Designing a nanobody against an ESAT-6-like protein

The surface this nanobody covers is mostly helical, mixing charged side chains with small hydrophobic patches and running into a loop at one end. It belongs to an ESAT-6-like protein from Propionibacteriaceae. Every structure and binding effect described here comes from computation, not experiment.

Target sequence: MSDKSVDRAAMHKATQQIEAKHQQIHQLQTRLQGQMTDLASRWHGNASTAFQQGYGQFDTEFEKVKQGLDKIHTSLVETLREYGAREEENQATANQIAGLIG

Starting nanobody: QVQLQESGGGLVQAGGSLRLSCAASGSISSILAMDWDRQAPGKQRELVATIYLLDGTRYADSVKGRFTISRDNAKNTVYLQMNSLKPEDTAVYYCNAYTISPGVELYLYWGQGTQVTVSS

Predicted starting complex, target first:
């Protein structure tokens, strides 16, 4: 039965998409922060202050989304672990096994 | 293939602190999580701490509040800060890495281990 390998493939793809989206959201957030800092240096007054306060609240939502993606990613990795892993020979382990098979 | 090298073990008095390091090399882009495990003589290996790719962490109940796992991505190194050490923490500590291949196979790579001995 290969249903576990199909599940692993789907979960691996999801972890990759989450990693990529997390990075894209972080990059967008950083770019917007820079643009808003630049705007604040050029635009003053009560309307600018109100806009910056609204942007600050919006920026907090970026952080919440990134934290949510981290939690989902962690959960997917733990689910992948439940499917088991092949232990790979590292250099030290391979040497020990080769010495025993004589 | 991923290669792991632990360091920082040694002899320390109860109540003391140690910091273990695990440097990763090779195909490290495939790593999803890294663990610290430990094995005391005559006992089963146990999971101590895990750090995930996006920096989530988890700990065994027996070490929670005393041990902290962290990562320096620039050095590809994971750390285990161990505070308030007790004699029951005496064990060989292993770093391991969970990876996934392009063929969607999960692999577990182990370091050689570093001895931690806590004297009473």
């Amino acid at each position: 039965m290969s249903d576990k390998s199909v599940d692993r493939a789907a979960m691996h793809k999801a972890t990759q998409q989450i990693e990529a989206k997390h990075q894209q959201i972080h990059q967008l957030q950083t770019r917007l922060q820079g643009q808003m800092t630049d705007l604040a240096s050029r635009w003053h007054g009560n309307a600018s202050t109100a806009f910056q306060q609204g942007y600050g609240q919006f920026d907090t939502e970026f952080e919440k989304v990134k934290q949510g993606l981290d939690k989902i990613h962690t959960s997917l990795v733990e689910t992948l672990r439940e499917y088991g892993a092949r232990e790979e020979e590292n250099q030290a382990t391979a040497n020990q096994i080769a010495g025993l098979i004589g | 293939q991923v290669q792991l090298q632990e360091s920082g073990g040694g002899l320390v008095q109860a109540g003391g602190s140690l910091r273990l390091s695990c440097a990763a090399s090779g195909s490290i882009s495939s790593i999803l999580a890294m663990d610290w495990d430990r094995q005391a003589p005559g006992k089963q290996r146990e999971l101590v701490a895990t750090i995930y790719l996006l920096d989530g962490t988890r700990y065994a109940d027996s070490v929670k509040g005393r041990f902290t796992i962290s990562r320096d991505n620039a050095k590809n190194t994971v750390y285990l800060q161990m505070n308030s050490l007790k004699p029951e923490d005496t064990a060989v500590y292993y770093c391991n890495a969970y990876t996934i291949s392009p063929g969607v196979e999960l692999y577990l790579y182990w370091g050689q281990g570093t001895q931690v001995t806590v004297s009473s």

Residues are numbered sequentially along each chain, without an antibody numbering scheme. Substitutions are always in the nanobody, whose binding loops are CDR1, CDR2 and CDR3. Each variant is built on and compared with the template, the best design so far.

1. Tyr52 in CDR2 rests against target Thr74, Val77 and Glu78 and hydrogen-bonds to Glu78. Is there a predicted binding penalty from p.Tyr52Ala? Result: yes, a penalty, so the template stays. The variant cannot be placed reliably on the target. A methyl group probably cannot replace either the ring's packing or its hydroxyl.

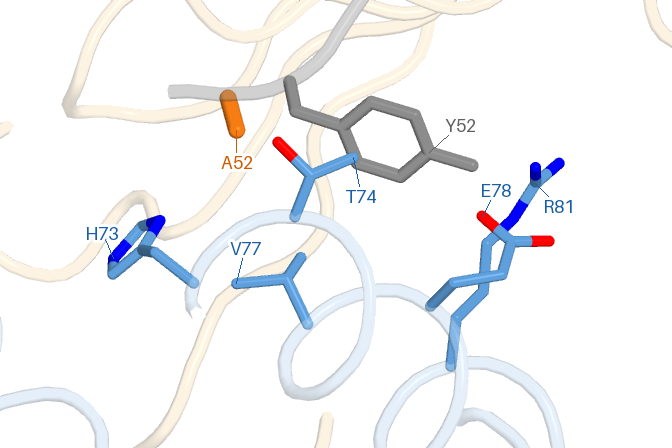
The p.Tyr52Ala site near target Thr74, Val77 and Glu78, with the old side chain gray, the new one orange and target residues blue. The close-ups each come from a single predicted structure, whose polar contacts are dashed; the description keeps to bonds found in a majority of the models.

2. Asp55 in CDR2 makes no stable contact with the target. Is p.Asp55Gly predicted to be beneficial, detrimental or neutral? Result: beneficial, and it becomes the template. Gly55 only grazes target Asp70, while nanobody Arg58 gains a salt bridge to target Glu78. Glycine's backbone freedom may let the loop settle more comfortably.

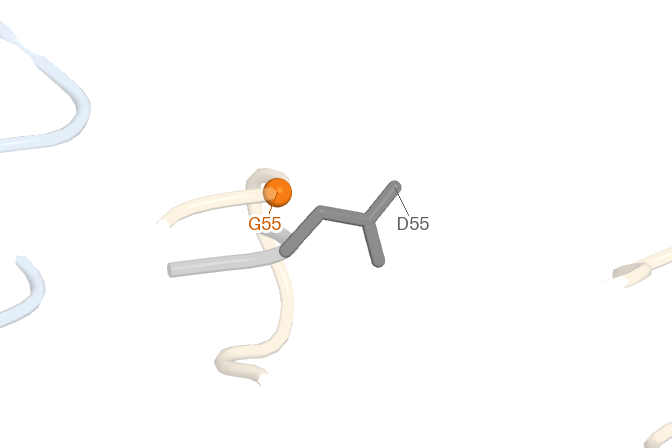
The p.Asp55Gly site, with no target residue close enough to be drawn.

3. Leu106 in CDR3 lies against target Gly84. Should we expect p.Leu106Val to boost binding? Result: no, expect little change, and the template keeps leucine. The shorter valine has no consistent contact, but the nanobody shifts and its Tyr98 meets target Val77, which may offset the loss.

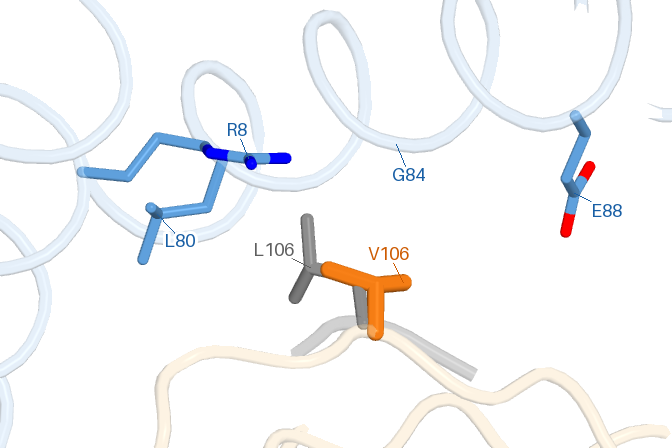
The p.Leu106Val site with target Arg8, Leu80, Gly84 and Glu88.

4. Asp35 in CDR1 forms a salt bridge with target Arg81. Does p.Asp35Glu reduce predicted binding? Result: no, binding holds, and the template is unchanged. The longer acid keeps the bridge. Nanobody Val104 gains packing with target His12, but nanobody Arg58 comes near the like-charged Arg81, and these effects may cancel.

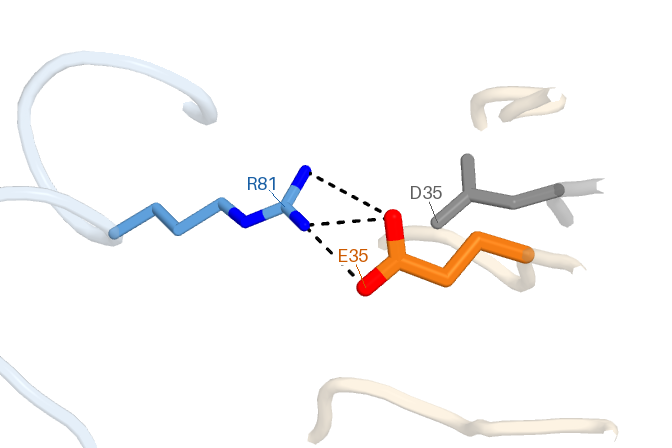
The p.Asp35Glu site with target Arg81.

5. Val104 in CDR3 nestles against target Arg8 and Ala9. Does p.Val104Pro represent an improvement in modelled binding? Result: no, a regression, and valine stays. No dependable binding arrangement emerges. Proline restricts the backbone and lacks an amide hydrogen, so it may distort this part of the loop.

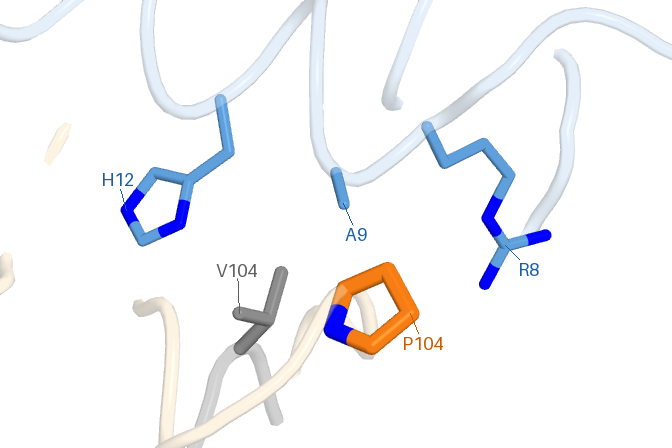
The p.Val104Pro site with target Arg8, Ala9 and His12.

6. Tyr107 in CDR3 just brushes target Glu88. Is any binding penalty predicted for p.Tyr107Asp? Result: yes, a penalty, so it is dropped. Aspartate makes the same marginal contact. Placing a negative charge near a glutamate is a plausible cost, as is losing the aromatic ring.

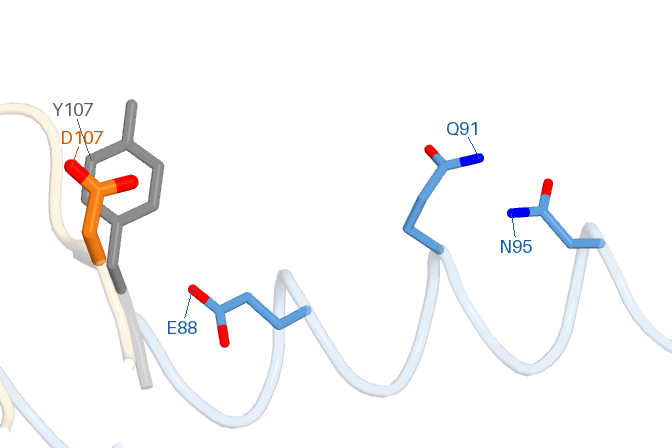
The p.Tyr107Asp site with target Glu88, Gln91 and Asn95.

7. Tyr109 in CDR3 has no lasting contact with the target. Which label fits the prediction for p.Tyr109Ile: beneficial, detrimental or neutral? Result: strongly detrimental, and tyrosine stays. The nanobody's position on the target becomes uncertain. Direct contacts do not explain this, though the ring may support the shape of CDR3.

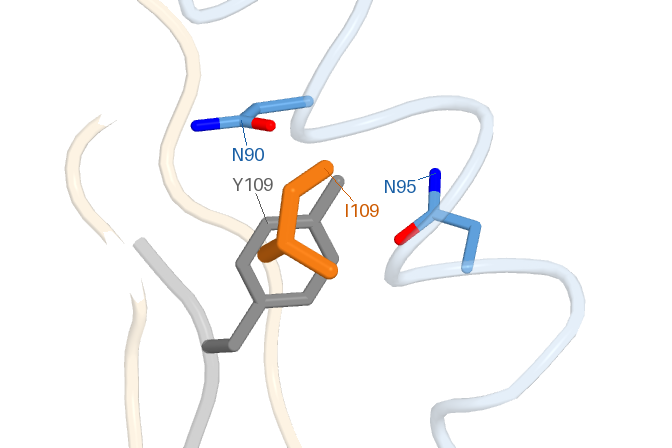
The p.Tyr109Ile site with target Asn90 and Asn95.

8. Leu54 in CDR2 sits against target His22, Asp70 and His73. Should we expect p.Leu54Tyr to strengthen binding? Result: no, expect a decline, so leucine is retained. Tyrosine touches the same residues and nanobody Val104 reaches target His12, but nanobody Gly56 loses its backbone hydrogen bond to Asp70. The bulkier ring may nudge CDR2 out of place.

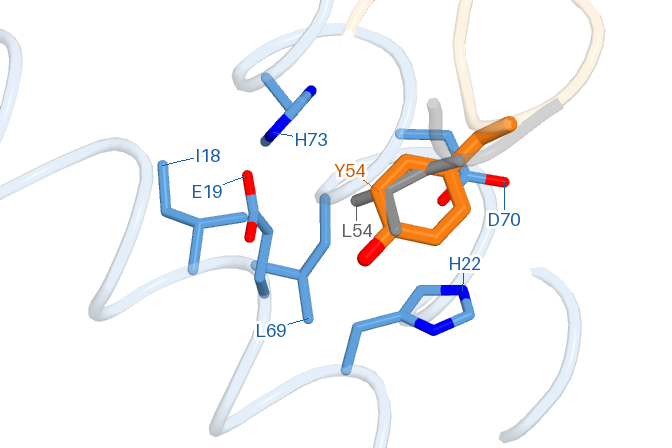
The p.Leu54Tyr site with target residues including His22, Asp70 and His73.

9. Arg58 in CDR2 makes a salt bridge with target Glu78. Does p.Arg58Met reduce computed binding? Result: yes, it reduces it, and arginine stays. Methionine is long but uncharged, and only skims target Thr74. Losing the positive charge beside Glu78 probably contributes.

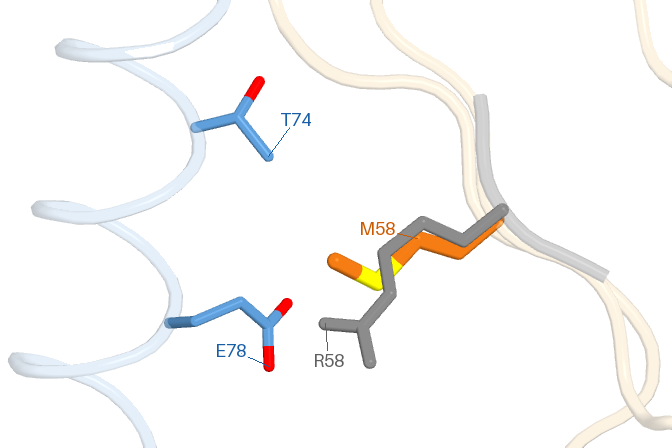
The p.Arg58Met site with target Thr74 and Glu78.

10. Glu105 in CDR3 has no steady partner on the target. Is p.Glu105Leu an improvement in predicted binding? Result: no, a large regression, and it is discarded. The model finds no convincing placement. The template's contacts offer no explanation, although attraction between the acid and nearby target Arg8 could matter.

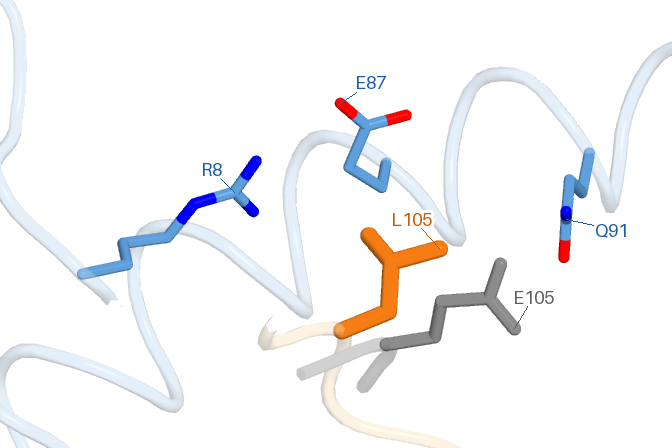
The p.Glu105Leu site with target Arg8, Glu87 and Gln91.

11. Tyr52 in CDR2 still covers target Thr74, Val77 and Glu78, with its hydrogen bond to Glu78. Does p.Tyr52Ser carry a predicted binding penalty? Result: yes, a large one, so tyrosine remains. As with alanine, the complex is poorly defined. Serine offers a hydroxyl but probably lacks the reach and packing surface this site needs.

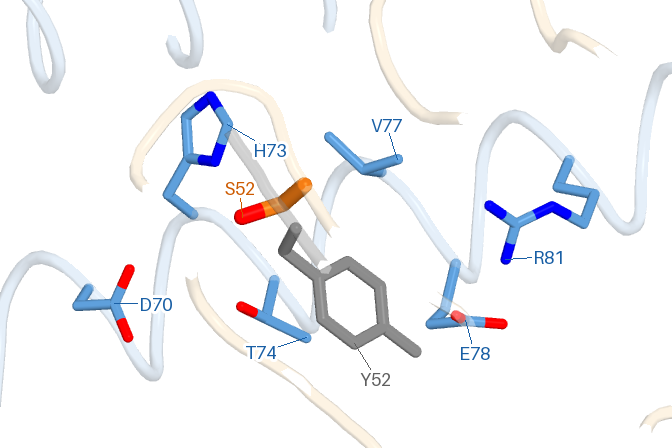
The p.Tyr52Ser site with target residues including Thr74, Val77 and Glu78.

12. Asp35 in CDR1 pairs its charge with target Arg81. Is the modelled effect of p.Asp35Asn beneficial, detrimental or neutral? Result: neutral, and the template keeps aspartate. Asparagine hydrogen-bonds to Arg81, suggesting that a polar partner suffices. The bridge from nanobody Arg58 to target Glu78 also disappears, so that pairing alone may not explain the earlier outcomes.

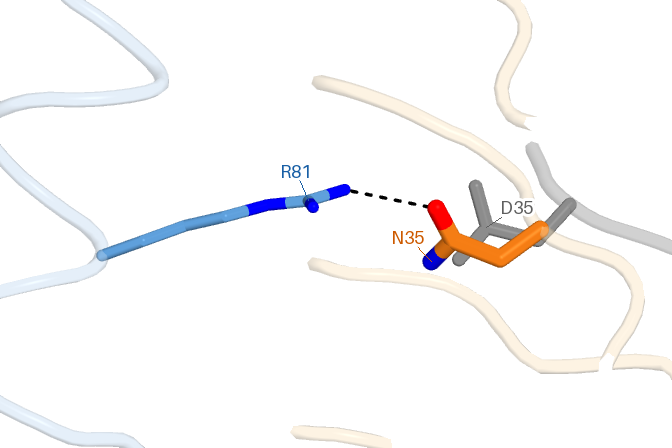
The p.Asp35Asn site with target Arg81.

13. Gly56 in CDR2 hydrogen-bonds through its backbone to target Asp70. Should we expect a boost in binding from p.Gly56Tyr? Result: yes, a boost is likely, and this becomes the template. Tyrosine preserves the backbone bond and adds packing against target Thr74. The ring apparently uses surface that glycine leaves uncovered.

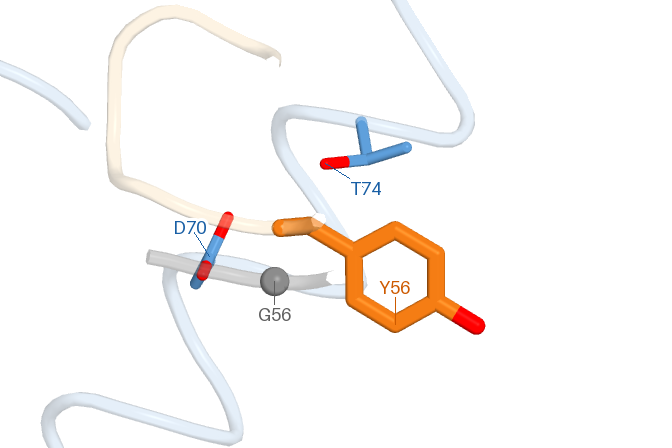
The p.Gly56Tyr site with target Asp70 and Thr74.

14. Tyr98 in CDR3 leans on target Arg81 and Ala85. Does p.Tyr98Phe weaken predicted binding? Result: no, it strengthens it, and the substitution is carried forward. Phenylalanine keeps both contacts and adds target Val77 and Leu80, while nanobody Ile100 also reaches Leu80. Without the hydroxyl, the ring seems to fit this hydrophobic patch more closely.

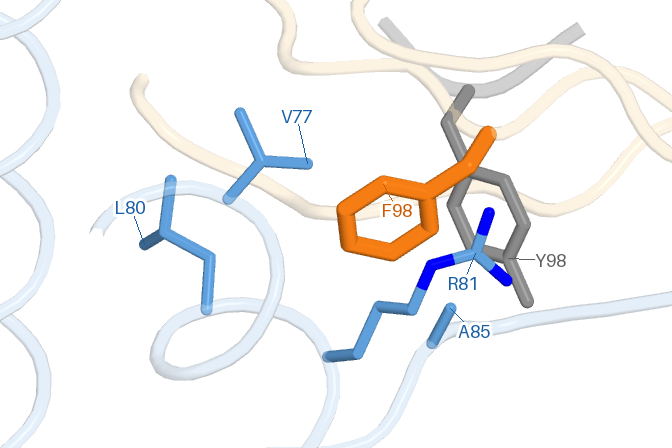
The p.Tyr98Phe site with target Val77, Leu80, Arg81 and Ala85.

15. Gly55 in CDR2 makes only glancing contact with target Asp70. Does p.Gly55Asn represent an improvement in computed binding? Result: no, a regression, so glycine stays. Asparagine's contact is just as faint. Since both aspartate and uncharged asparagine trail glycine, flexibility or small size looks a better explanation than charge alone.

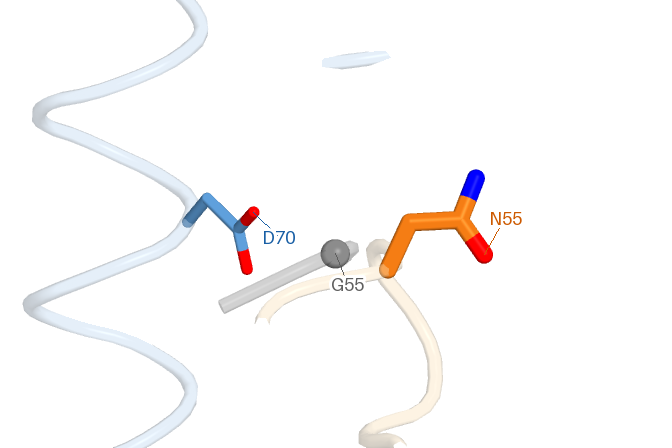
The p.Gly55Asn site with target Asp70.

16. Leu106 in CDR3 now packs against target Arg8, Leu80, Gly84 and Ala85, and its backbone hydrogen-bonds to that of Arg86. Is a binding penalty expected from p.Leu106His? Result: yes, a penalty, and leucine is kept. Histidine touches Leu80 and Gly84 and hydrogen-bonds to their backbones, but the nanobody shifts. Its Phe98 leaves Ala85, its Tyr107 leaves Arg86, and its Leu108 loses a backbone bond to Arg86. The new bonds probably cannot repay these losses.

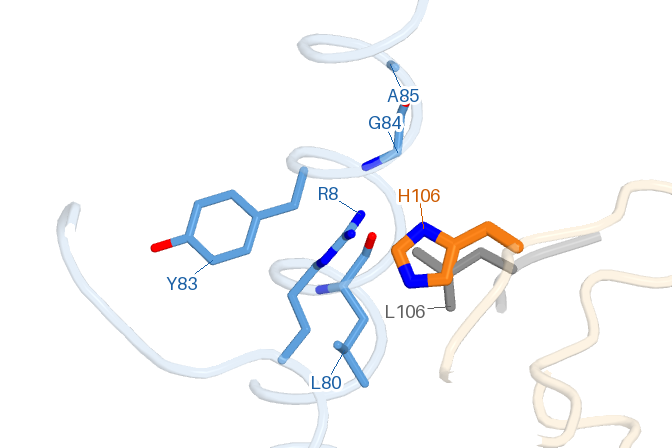
The p.Leu106His site with target residues including Arg8, Leu80 and Gly84.

17. Phe98 in CDR3 spans target Val77, Leu80, Arg81 and Ala85. How would you label the prediction for p.Phe98Ile: beneficial, detrimental or neutral? Result: strongly detrimental, so phenylalanine stays. Isoleucine retains only Arg81. Nanobody Leu106 also loses target Arg8 and Gly84, and nanobody Arg58 loses its bridge to Glu78. Hydrophobicity alone seems insufficient without a broad, flat ring.

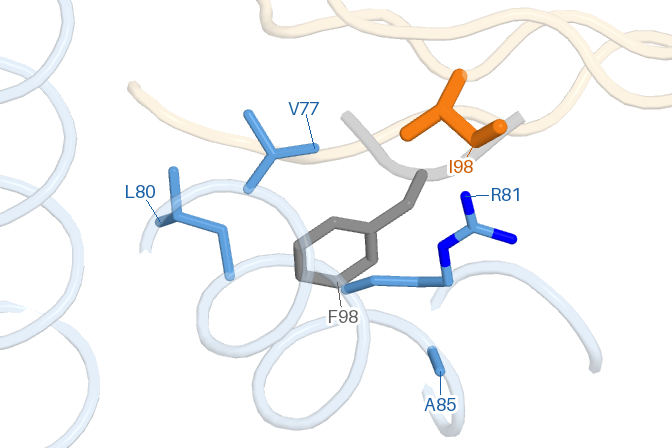
The p.Phe98Ile site with target Val77, Leu80, Arg81 and Ala85.

18. Tyr107 in CDR3 now rests on target Arg86. Should we expect p.Tyr107Phe to boost binding? Result: no, expect about the same, and the template keeps tyrosine. Phenylalanine packs against Arg86 and Glu88. The hydroxyl appears dispensable, with either ring suiting a site where aspartate fares poorly.

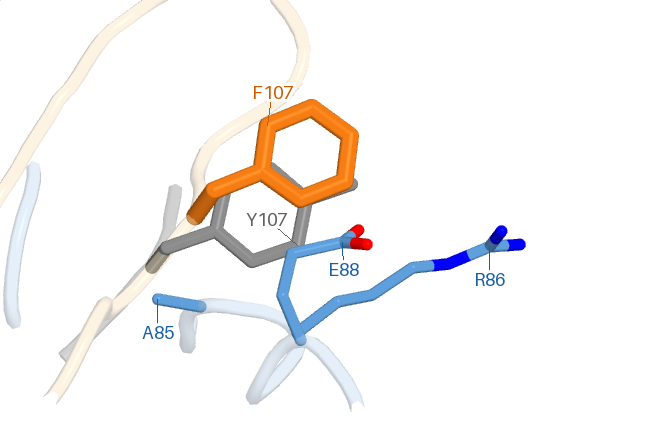
The p.Tyr107Phe site with target Ala85, Arg86 and Glu88.

The best design overall is p.Asp55Gly/p.Gly56Tyr/p.Tyr98Phe. It is predicted to bind far better than the starting nanobody, with moderate confidence in the modelled interface.

Final nanobody: QVQLQESGGGLVQAGGSLRLSCAASGSISSILAMDWDRQAPGKQRELVATIYLLGYTRYADSVKGRFTISRDNAKNTVYLQMNSLKPEDTAVYYCNAFTISPGVELYLYWGQGTQVTVSS

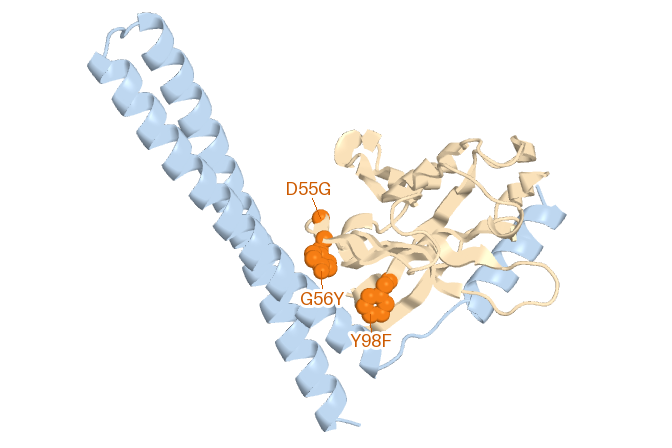
The whole final complex, with the target pale blue, the nanobody pale orange and side chains that differ from the start as orange spheres.

The predictions favor aromatic rings along the target helix: nanobody Tyr52 over Thr74, Val77 and Glu78, Tyr56 against Thr74, and Phe98 across Val77, Leu80, Arg81 and Ala85. Elsewhere in CDR2, they favor Leu54, a flexible Gly55, the backbone bond from position 56 to target Asp70, and a positive Arg58 near target Glu78. Opposite target Arg81, position 35 accepts aspartate, glutamate or asparagine.

In CDR3, they favor keeping Val104 and Leu106 against target Arg8, along with Glu105, which forms a salt bridge to Arg8 in the final model. The backbones of nanobody residues 106 and 108 pair with target Arg86, and position 107 takes either tyrosine or phenylalanine. The predictions argue against small residues at 52, tyrosine at 54, isoleucine at 98, proline at 104, histidine at 106 and aspartate at 107. They also caution against treating residues without steady contacts as free to change, as the large predicted losses at Glu105 and Tyr109 show.